Nanobody variants against the exodeoxyribonuclease 7 small subunit

The target is the small subunit of exodeoxyribonuclease 7 from Pseudomonadota, part of an enzyme that degrades single-stranded DNA. The site is a largely helical surface with adjoining loops, where acidic side chains lie among alanines, valines and a leucine.

Target sequence: MSPSKAKTAPAQANLPDDQAPPASFEAAVAELEALVDVMDSQNMGLDQLLTDYKRGAFLVKYCRDRLNQVRQEVTEIELGLNKPVAEGEQ

Starting binder, a 122-residue nanobody: EVQVVESGGGLVQPGGSLRLSCAASGFSLGGIGVILGWYRQAPGNQHERVAIIYSAGITNYPDSVKGRFTISRDNAKNTGYLQMNSLKSEDTAVYYCATTRRRPGEPARGYWGQGTQVTVSS

The two are predicted to dock like this:
């Protein structure tokens, strides 16, 4: 959930509903793969396919952002930026 | 064995309501990554998706049923639902529930029920 209020347009009369984030990276990957199977259905109209595409795009972005965050955290550990925290727990 | 079975179809007058059920077995409808959808097919037409609920609980509907149909699921009963209100003759069709899930290490798979007939006629 993002509490930011300064960057979002106040009203978007014809835009789709906001996307809900997945519970975890694993959940995002699982949903994305299931969604691809749903989208392979030849029984969907264009509007429904676009709706599924928007959900998929959100999930892809979520996954990429999580991977980038992990890369940044690994880089910080390798540089030794927080040595006391790295030793502090089980 | 993974399967889904629809029930709750029948004959109803225009303006009436029905609730369809989708009983799942062999897996949890509330499981990780599970997507549930309701589809319908009238004779001579292609399947039309009338409702979807994504794994995070977000729902979507085409304009033809938006505001009249509601998809939900009850994890305790392992059952999905389609509440259909203000039914019209053009809603007459065979209704199918379909679920798609991804388990770690396995490809995503779709499962369809056998269908339940809904007839809206005066």

Numbering runs sequentially along each chain and follows no antibody scheme. All structures and binding effects described here are computed, not measured. Each trial mutates the parent sequence, meaning the best binder so far.

Trial 1 makes T100S in CDR3, where the threonine rests against target A34, D37 and V38. Predicted affinity after T100S is sharply reduced. The variant has no reliable bound model, but serine lacks only a methyl group, so that group probably supplies important packing against the helix.

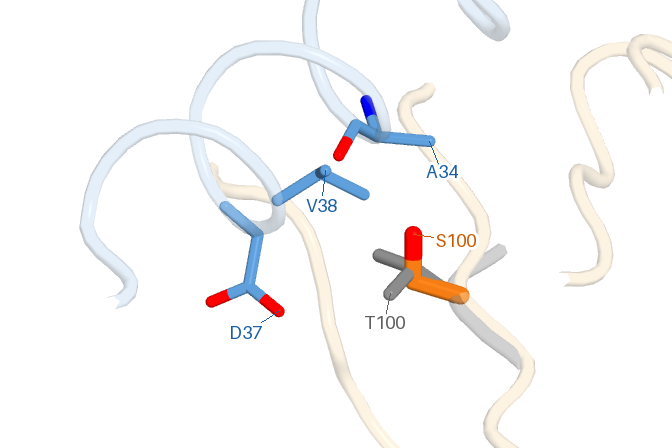
T100S overlaid on the parent pose near target A34, D37 and V38, with the old side chain gray, the new one orange and target residues blue. These views use one predicted model apiece and draw its polar contacts as dashes; the discussion ignores those that don't recur across predictions.

Trial 2 makes Y54I/G110A. In CDR2, Y54 lies against target L35 and R55 and hydrogen bonds to D52, while the backbone of CDR3 G110 bonds to target D37. The pair greatly weakens modelled binding, and no dependable pose emerges. Isoleucine cannot replace the tyrosine's hydrogen bond, although either mutation could be responsible.

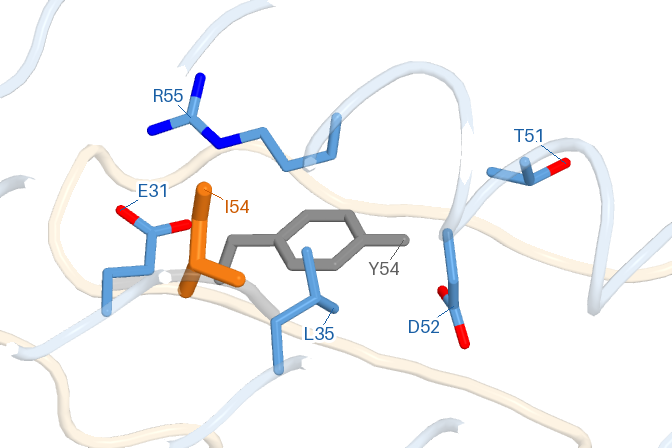
Y54I on the parent pose, with target L35, D52 and R55.

Trial 3 makes S55R/I58S/T100L. In CDR2, S55 hydrogen bonds to target E31 and I58 meets target loop residues Q19 and A20, while T100 sits on the helix. The combination is expected to lower affinity severely. Its contacts are uncertain, but the larger arginine and leucine may crowd the interface.

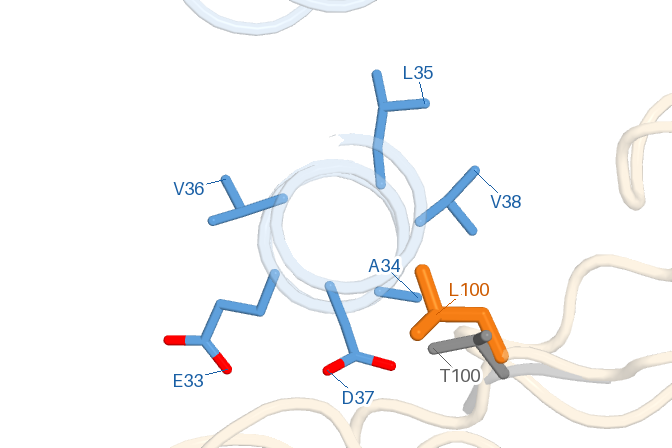
T100L on the parent pose, with target A34, D37 and V38.

Trial 4, Y54D/N60L/T100Y, replaces binder Y54 and T100 along with CDR2 N60, which touches target T51. The computed verdict is strongly detrimental, with no settled pose. An aspartate near target D52 could be repelled, though its effect is not isolated.

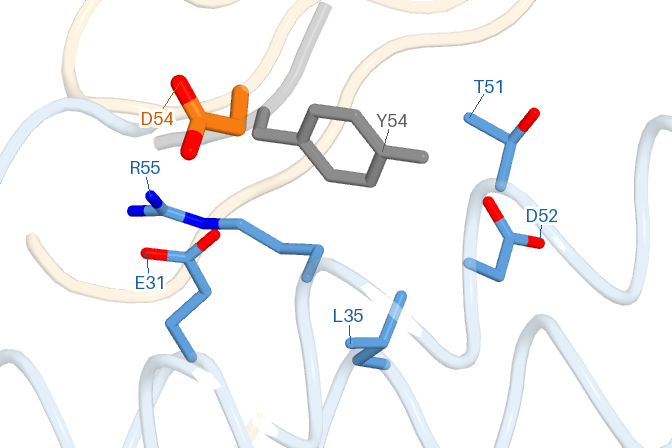
Y54D on the parent pose, with target L35, D52 and R55.

Trial 5 makes A56M/A108Y/R109Y. CDR2 A56 contacts target A20, and in CDR3, A108 contacts target E33 while R109 grazes target D37. Predicted affinity afterward is far lower. The binder cannot be placed reliably, perhaps because one or both alanine sites lack room for a large side chain.

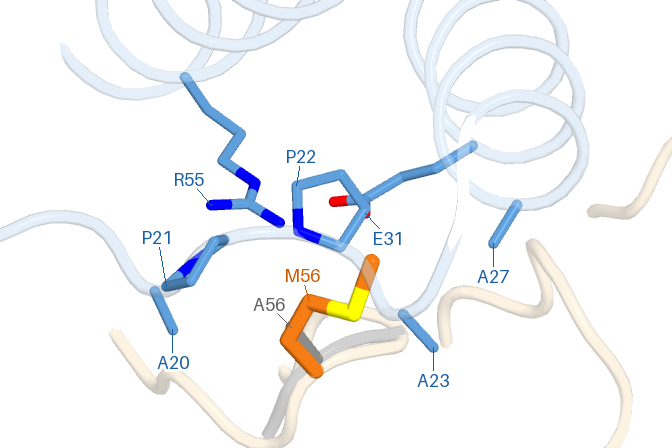
A56M on the parent pose, with target A20, P21 and P22.

Trial 6 makes S55Y alone, changing the serine that touches and hydrogen bonds to target E31. The mutation reduces modelled binding and leaves the pose uncertain. A bulky ring probably fits poorly so close to the helix.

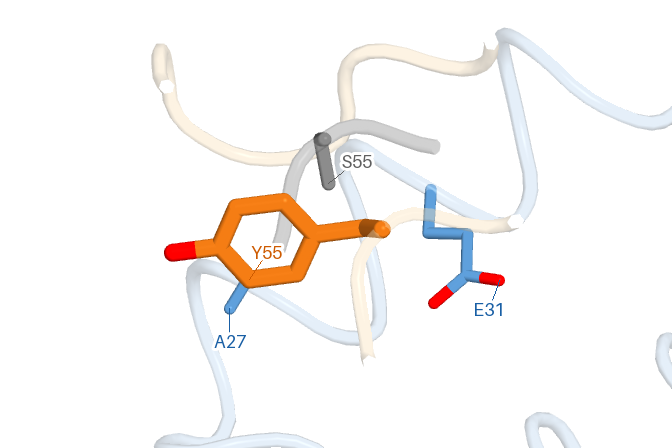
S55Y beside target A27 and E31.

Trial 7 makes I35H/Y54Q/T100Y. CDR1 I35 covers target E31, A34, L35 and V38, a patch it shares with binder Y54 and T100. These changes are expected to lower affinity greatly. No trustworthy pose results, plausibly because much of the nonpolar packing is altered at once.

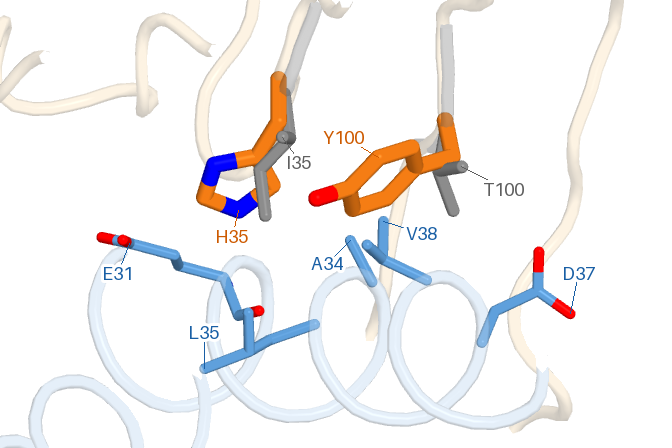
T100Y and I35H on the parent pose, with target A34, L35, D37 and V38.

Trial 8 makes T100L alone, at the contact with target A34, D37 and V38. The variant is predicted to be detrimental, and its contacts are unresolved. Since both serine and leucine fall short, this position seems to depend on threonine's size and branched shape.

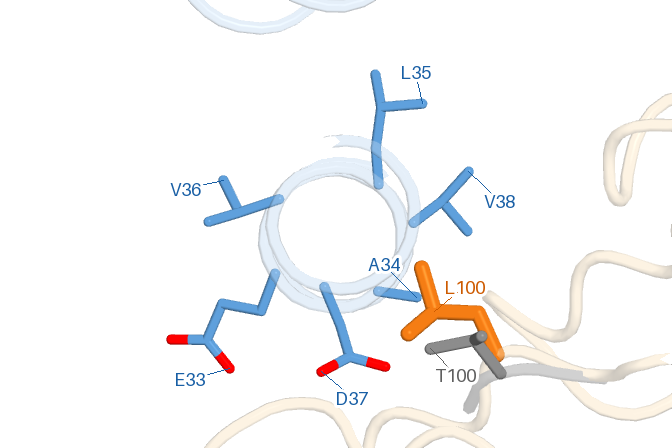
T100L on the parent pose, along target E33 through V38.

Trial 9 makes Y54W/S55P/P104V. Binder Y54 and S55 hydrogen bond to target D52 and E31, respectively, whereas CDR3 P104 has no lasting contact. Together the mutations cut modelled binding sharply, leaving no well-defined complex. Both hydroxyl groups disappear and proline may distort CDR2, but these effects cannot be separated.

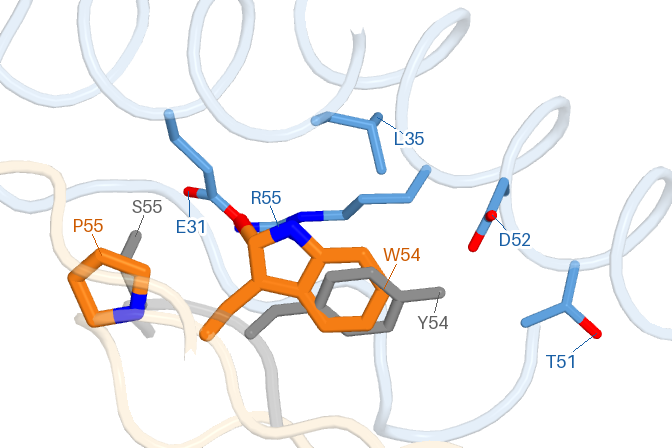
Y54W and S55P near target E31, L35, D52 and R55.

Trial 10, still on the starting sequence, makes I32M/I58Y/R102V. CDR1 I32 touches target E26 and A27, binder I58 meets target Q19 and A20, and CDR3 R102 forms a salt bridge with target E33. The set is expected to raise affinity and becomes the parent sequence.

M32 additionally reaches target A30, Y58 lies against target Q19 and R55, and V102 covers target A30, E33 and A34. Target D37 now hydrogen bonds to binder T100 instead of G110. Broader nonpolar coverage of the helix may outweigh the lost salt bridge, though no single mutation can be credited.

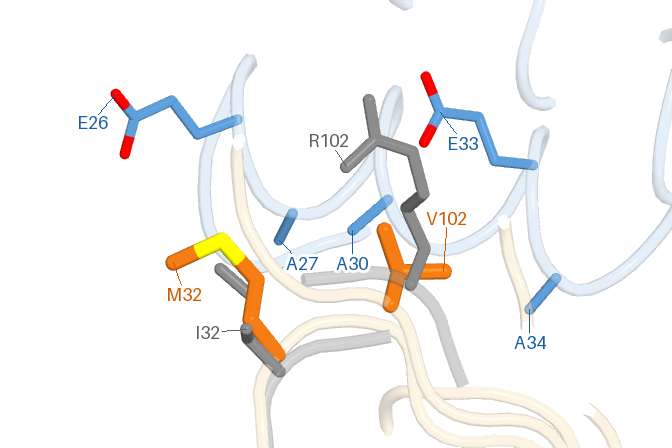
I32M and R102V with target E26, A27, A30, E33 and A34.

Trial 11 makes Y58N, removing the ring that contacts target Q19 and R55. Predicted affinity after Y58N is greatly reduced, and no reliable pose remains. In this parent sequence, the ring may help hold CDR2 against the target.

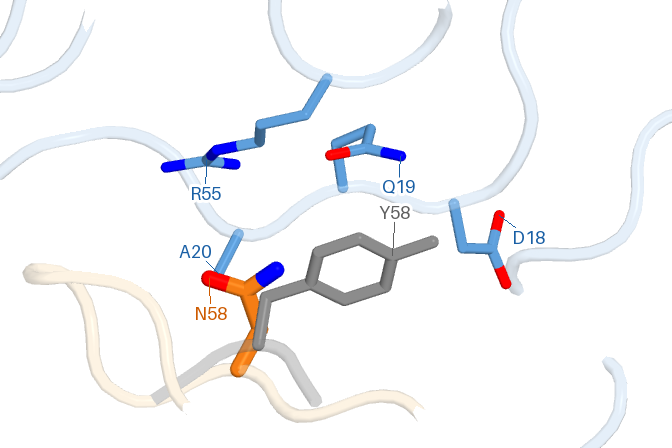
Y58N near target D18, Q19, A20 and R55.

Trial 12 makes V102K, where valine covers target A30, E33 and A34. This leaves modelled binding about as it was, and the parent sequence keeps valine. K102 contacts only target E33, forming a salt bridge, and binder T100 loses its hydrogen bond to target D37. Charge pairing appears roughly to offset the lost contacts.

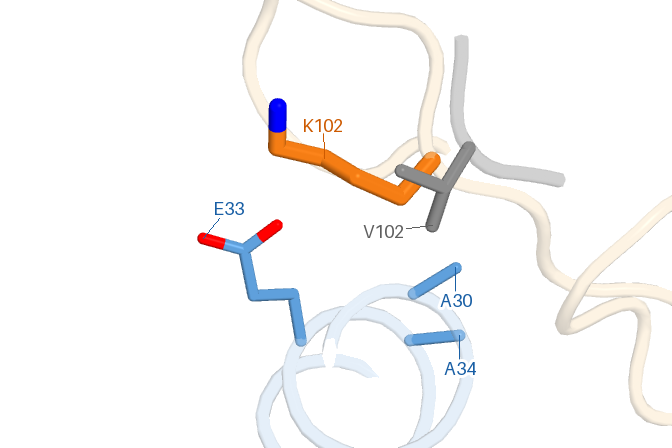
V102K beside target A30, E33 and A34.

Trial 13 makes G33I/V102M. CDR1 G33 lightly brushes target A27, A30, E31 and A34, overlapping the patch under binder V102. The computed verdict is heavily unfavorable, with no dependable pose. Isoleucine may not fit where glycine approaches the helix, although methionine could contribute.

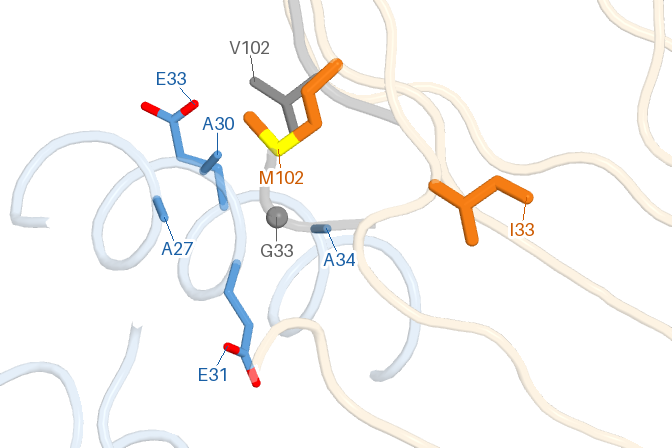
V102M and G33I with target A27, A30, E31, E33 and A34.

Trial 14, G33R/Y54K, places positive charges at that glycine and at the tyrosine bonded to target D52. Predicted affinity is much reduced, and the bound arrangement is unclear. Complementing the acidic surface apparently cannot make up for crowding, loss of the ring, or both.

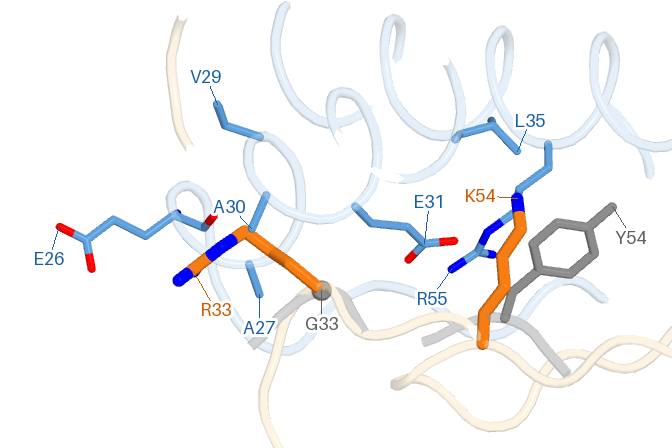
Y54K and G33R on the parent pose, with target A30, E31, L35 and R55.

Trial 15 makes G33D/N60H/V102K, changing the two binder residues near target A30 and A34 and the asparagine on target T51. The effect is a large loss of modelled binding, without a settled pose. Because V102K alone is neutral, suspicion falls on the others, including possible repulsion between binder D33 and target E31.

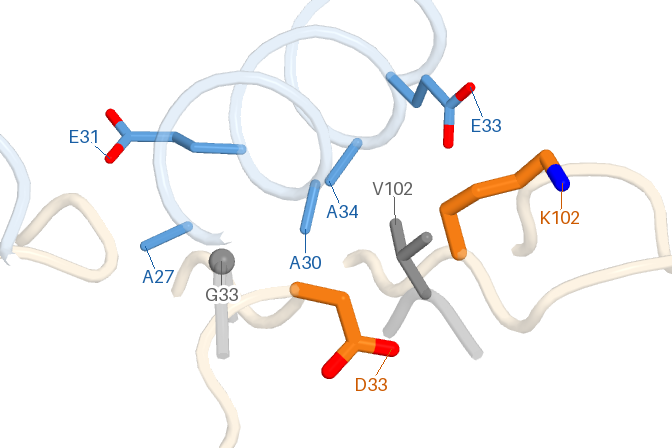
V102K and G33D near target A30, E31, E33 and A34.

Trial 16 makes I35N, where isoleucine spans target E31, A34, L35 and V38. I35N is expected to lower affinity steeply. New contacts cannot be assigned, but a polar amide is probably a poor match for this mostly nonpolar patch.

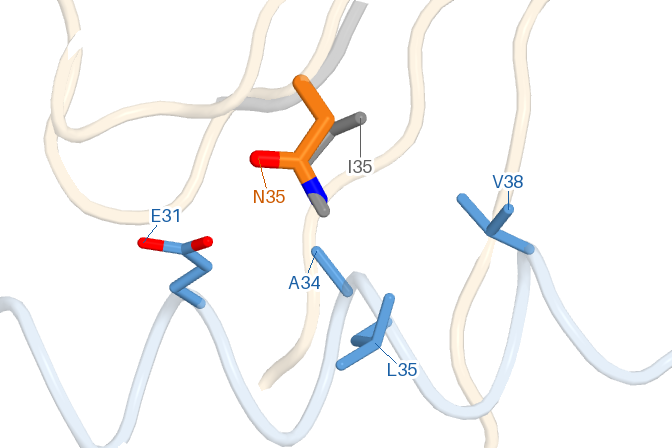
I35N on the parent pose, with target E31, A34, L35 and V38.

Trial 17 makes S55G/V102W. In the parent sequence, S55 touches target E31 and has a backbone hydrogen bond to target R55, while V102 covers target A30, E33 and A34. The variant is predicted to be beneficial, and both mutations are carried forward.

G55 makes backbone hydrogen bonds to target E31 and R55, and W102 spreads over target V29, A30 and E33. Binder M32 loses contact with target A30, and T100 loses its hydrogen bond to target D37. Glycine may let CDR2 settle closer while the indole offers the helix a broad face, but their contributions are not separated.

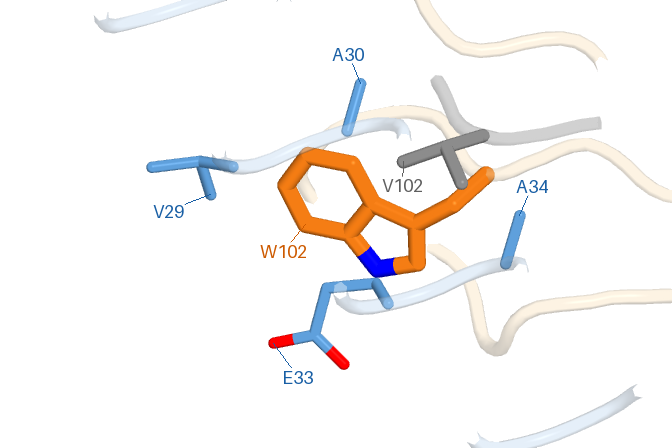
V102W against target V29, A30, E33 and A34.

Trial 18 makes Y58N in this new parent sequence, where the tyrosine still meets target Q19 and R55. Predicted affinity after Y58N is improved, and the mutation is kept. N58 rests on target A20, and binder G55 loses its backbone bond to target R55. These contacts do not explain the reversal from trial 11. The two parents differ only by S55G/V102W, so the nearby glycine or the tryptophan may change what position 58 needs.

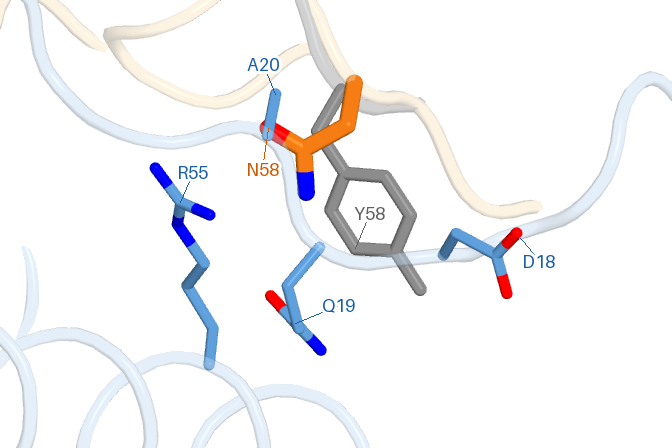
Y58N near target D18, Q19, A20 and R55, with the previous binder overlaid on the new pose.

The best design overall carries I32M/S55G/I58N/R102W relative to the start. It is predicted to bind far better, and its interface is modelled with confidence.

Final sequence: EVQVVESGGGLVQPGGSLRLSCAASGFSLGGMGVILGWYRQAPGNQHERVAIIYGAGNTNYPDSVKGRFTISRDNAKNTGYLQMNSLKSEDTAVYYCATTRWRPGEPARGYWGQGTQVTVSS

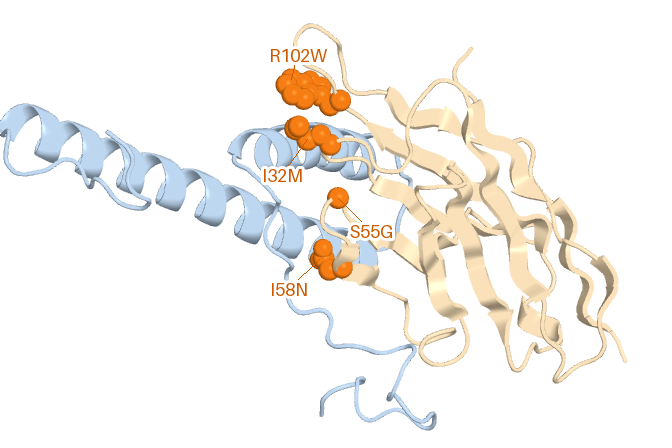
The final complex, with the target pale blue, the binder pale orange and side chains that differ from the start shown as orange spheres.

The predictions favor a binder that fits closely around target A34, L35 and V38. Single mutations support a nonpolar isoleucine at binder position 35 and a compact, branched threonine at 100. Binder Y54, which combines ring packing with a hydrogen bond to target D52, and the small G33 also appear worth keeping, though both are changed only in combinations. The framework contributes in the final model too, with R49 forming a salt bridge to target D52, and binder Y39 and W112 touching target Q42.

Around this core, the favored binder has methionine at 32 near target E26 and A27, and glycine at 55 paired with tryptophan at 102, which covers target V29, A30 and E33. Asparagine at 58 is favored only alongside that pair. The predictions argue against bulk at binder positions 33 and 55, polar residues at 35, and resizing at 100. Despite the site's acidity, no variant that introduces a lysine or arginine improves predicted binding, so close packing appears to be the better guide.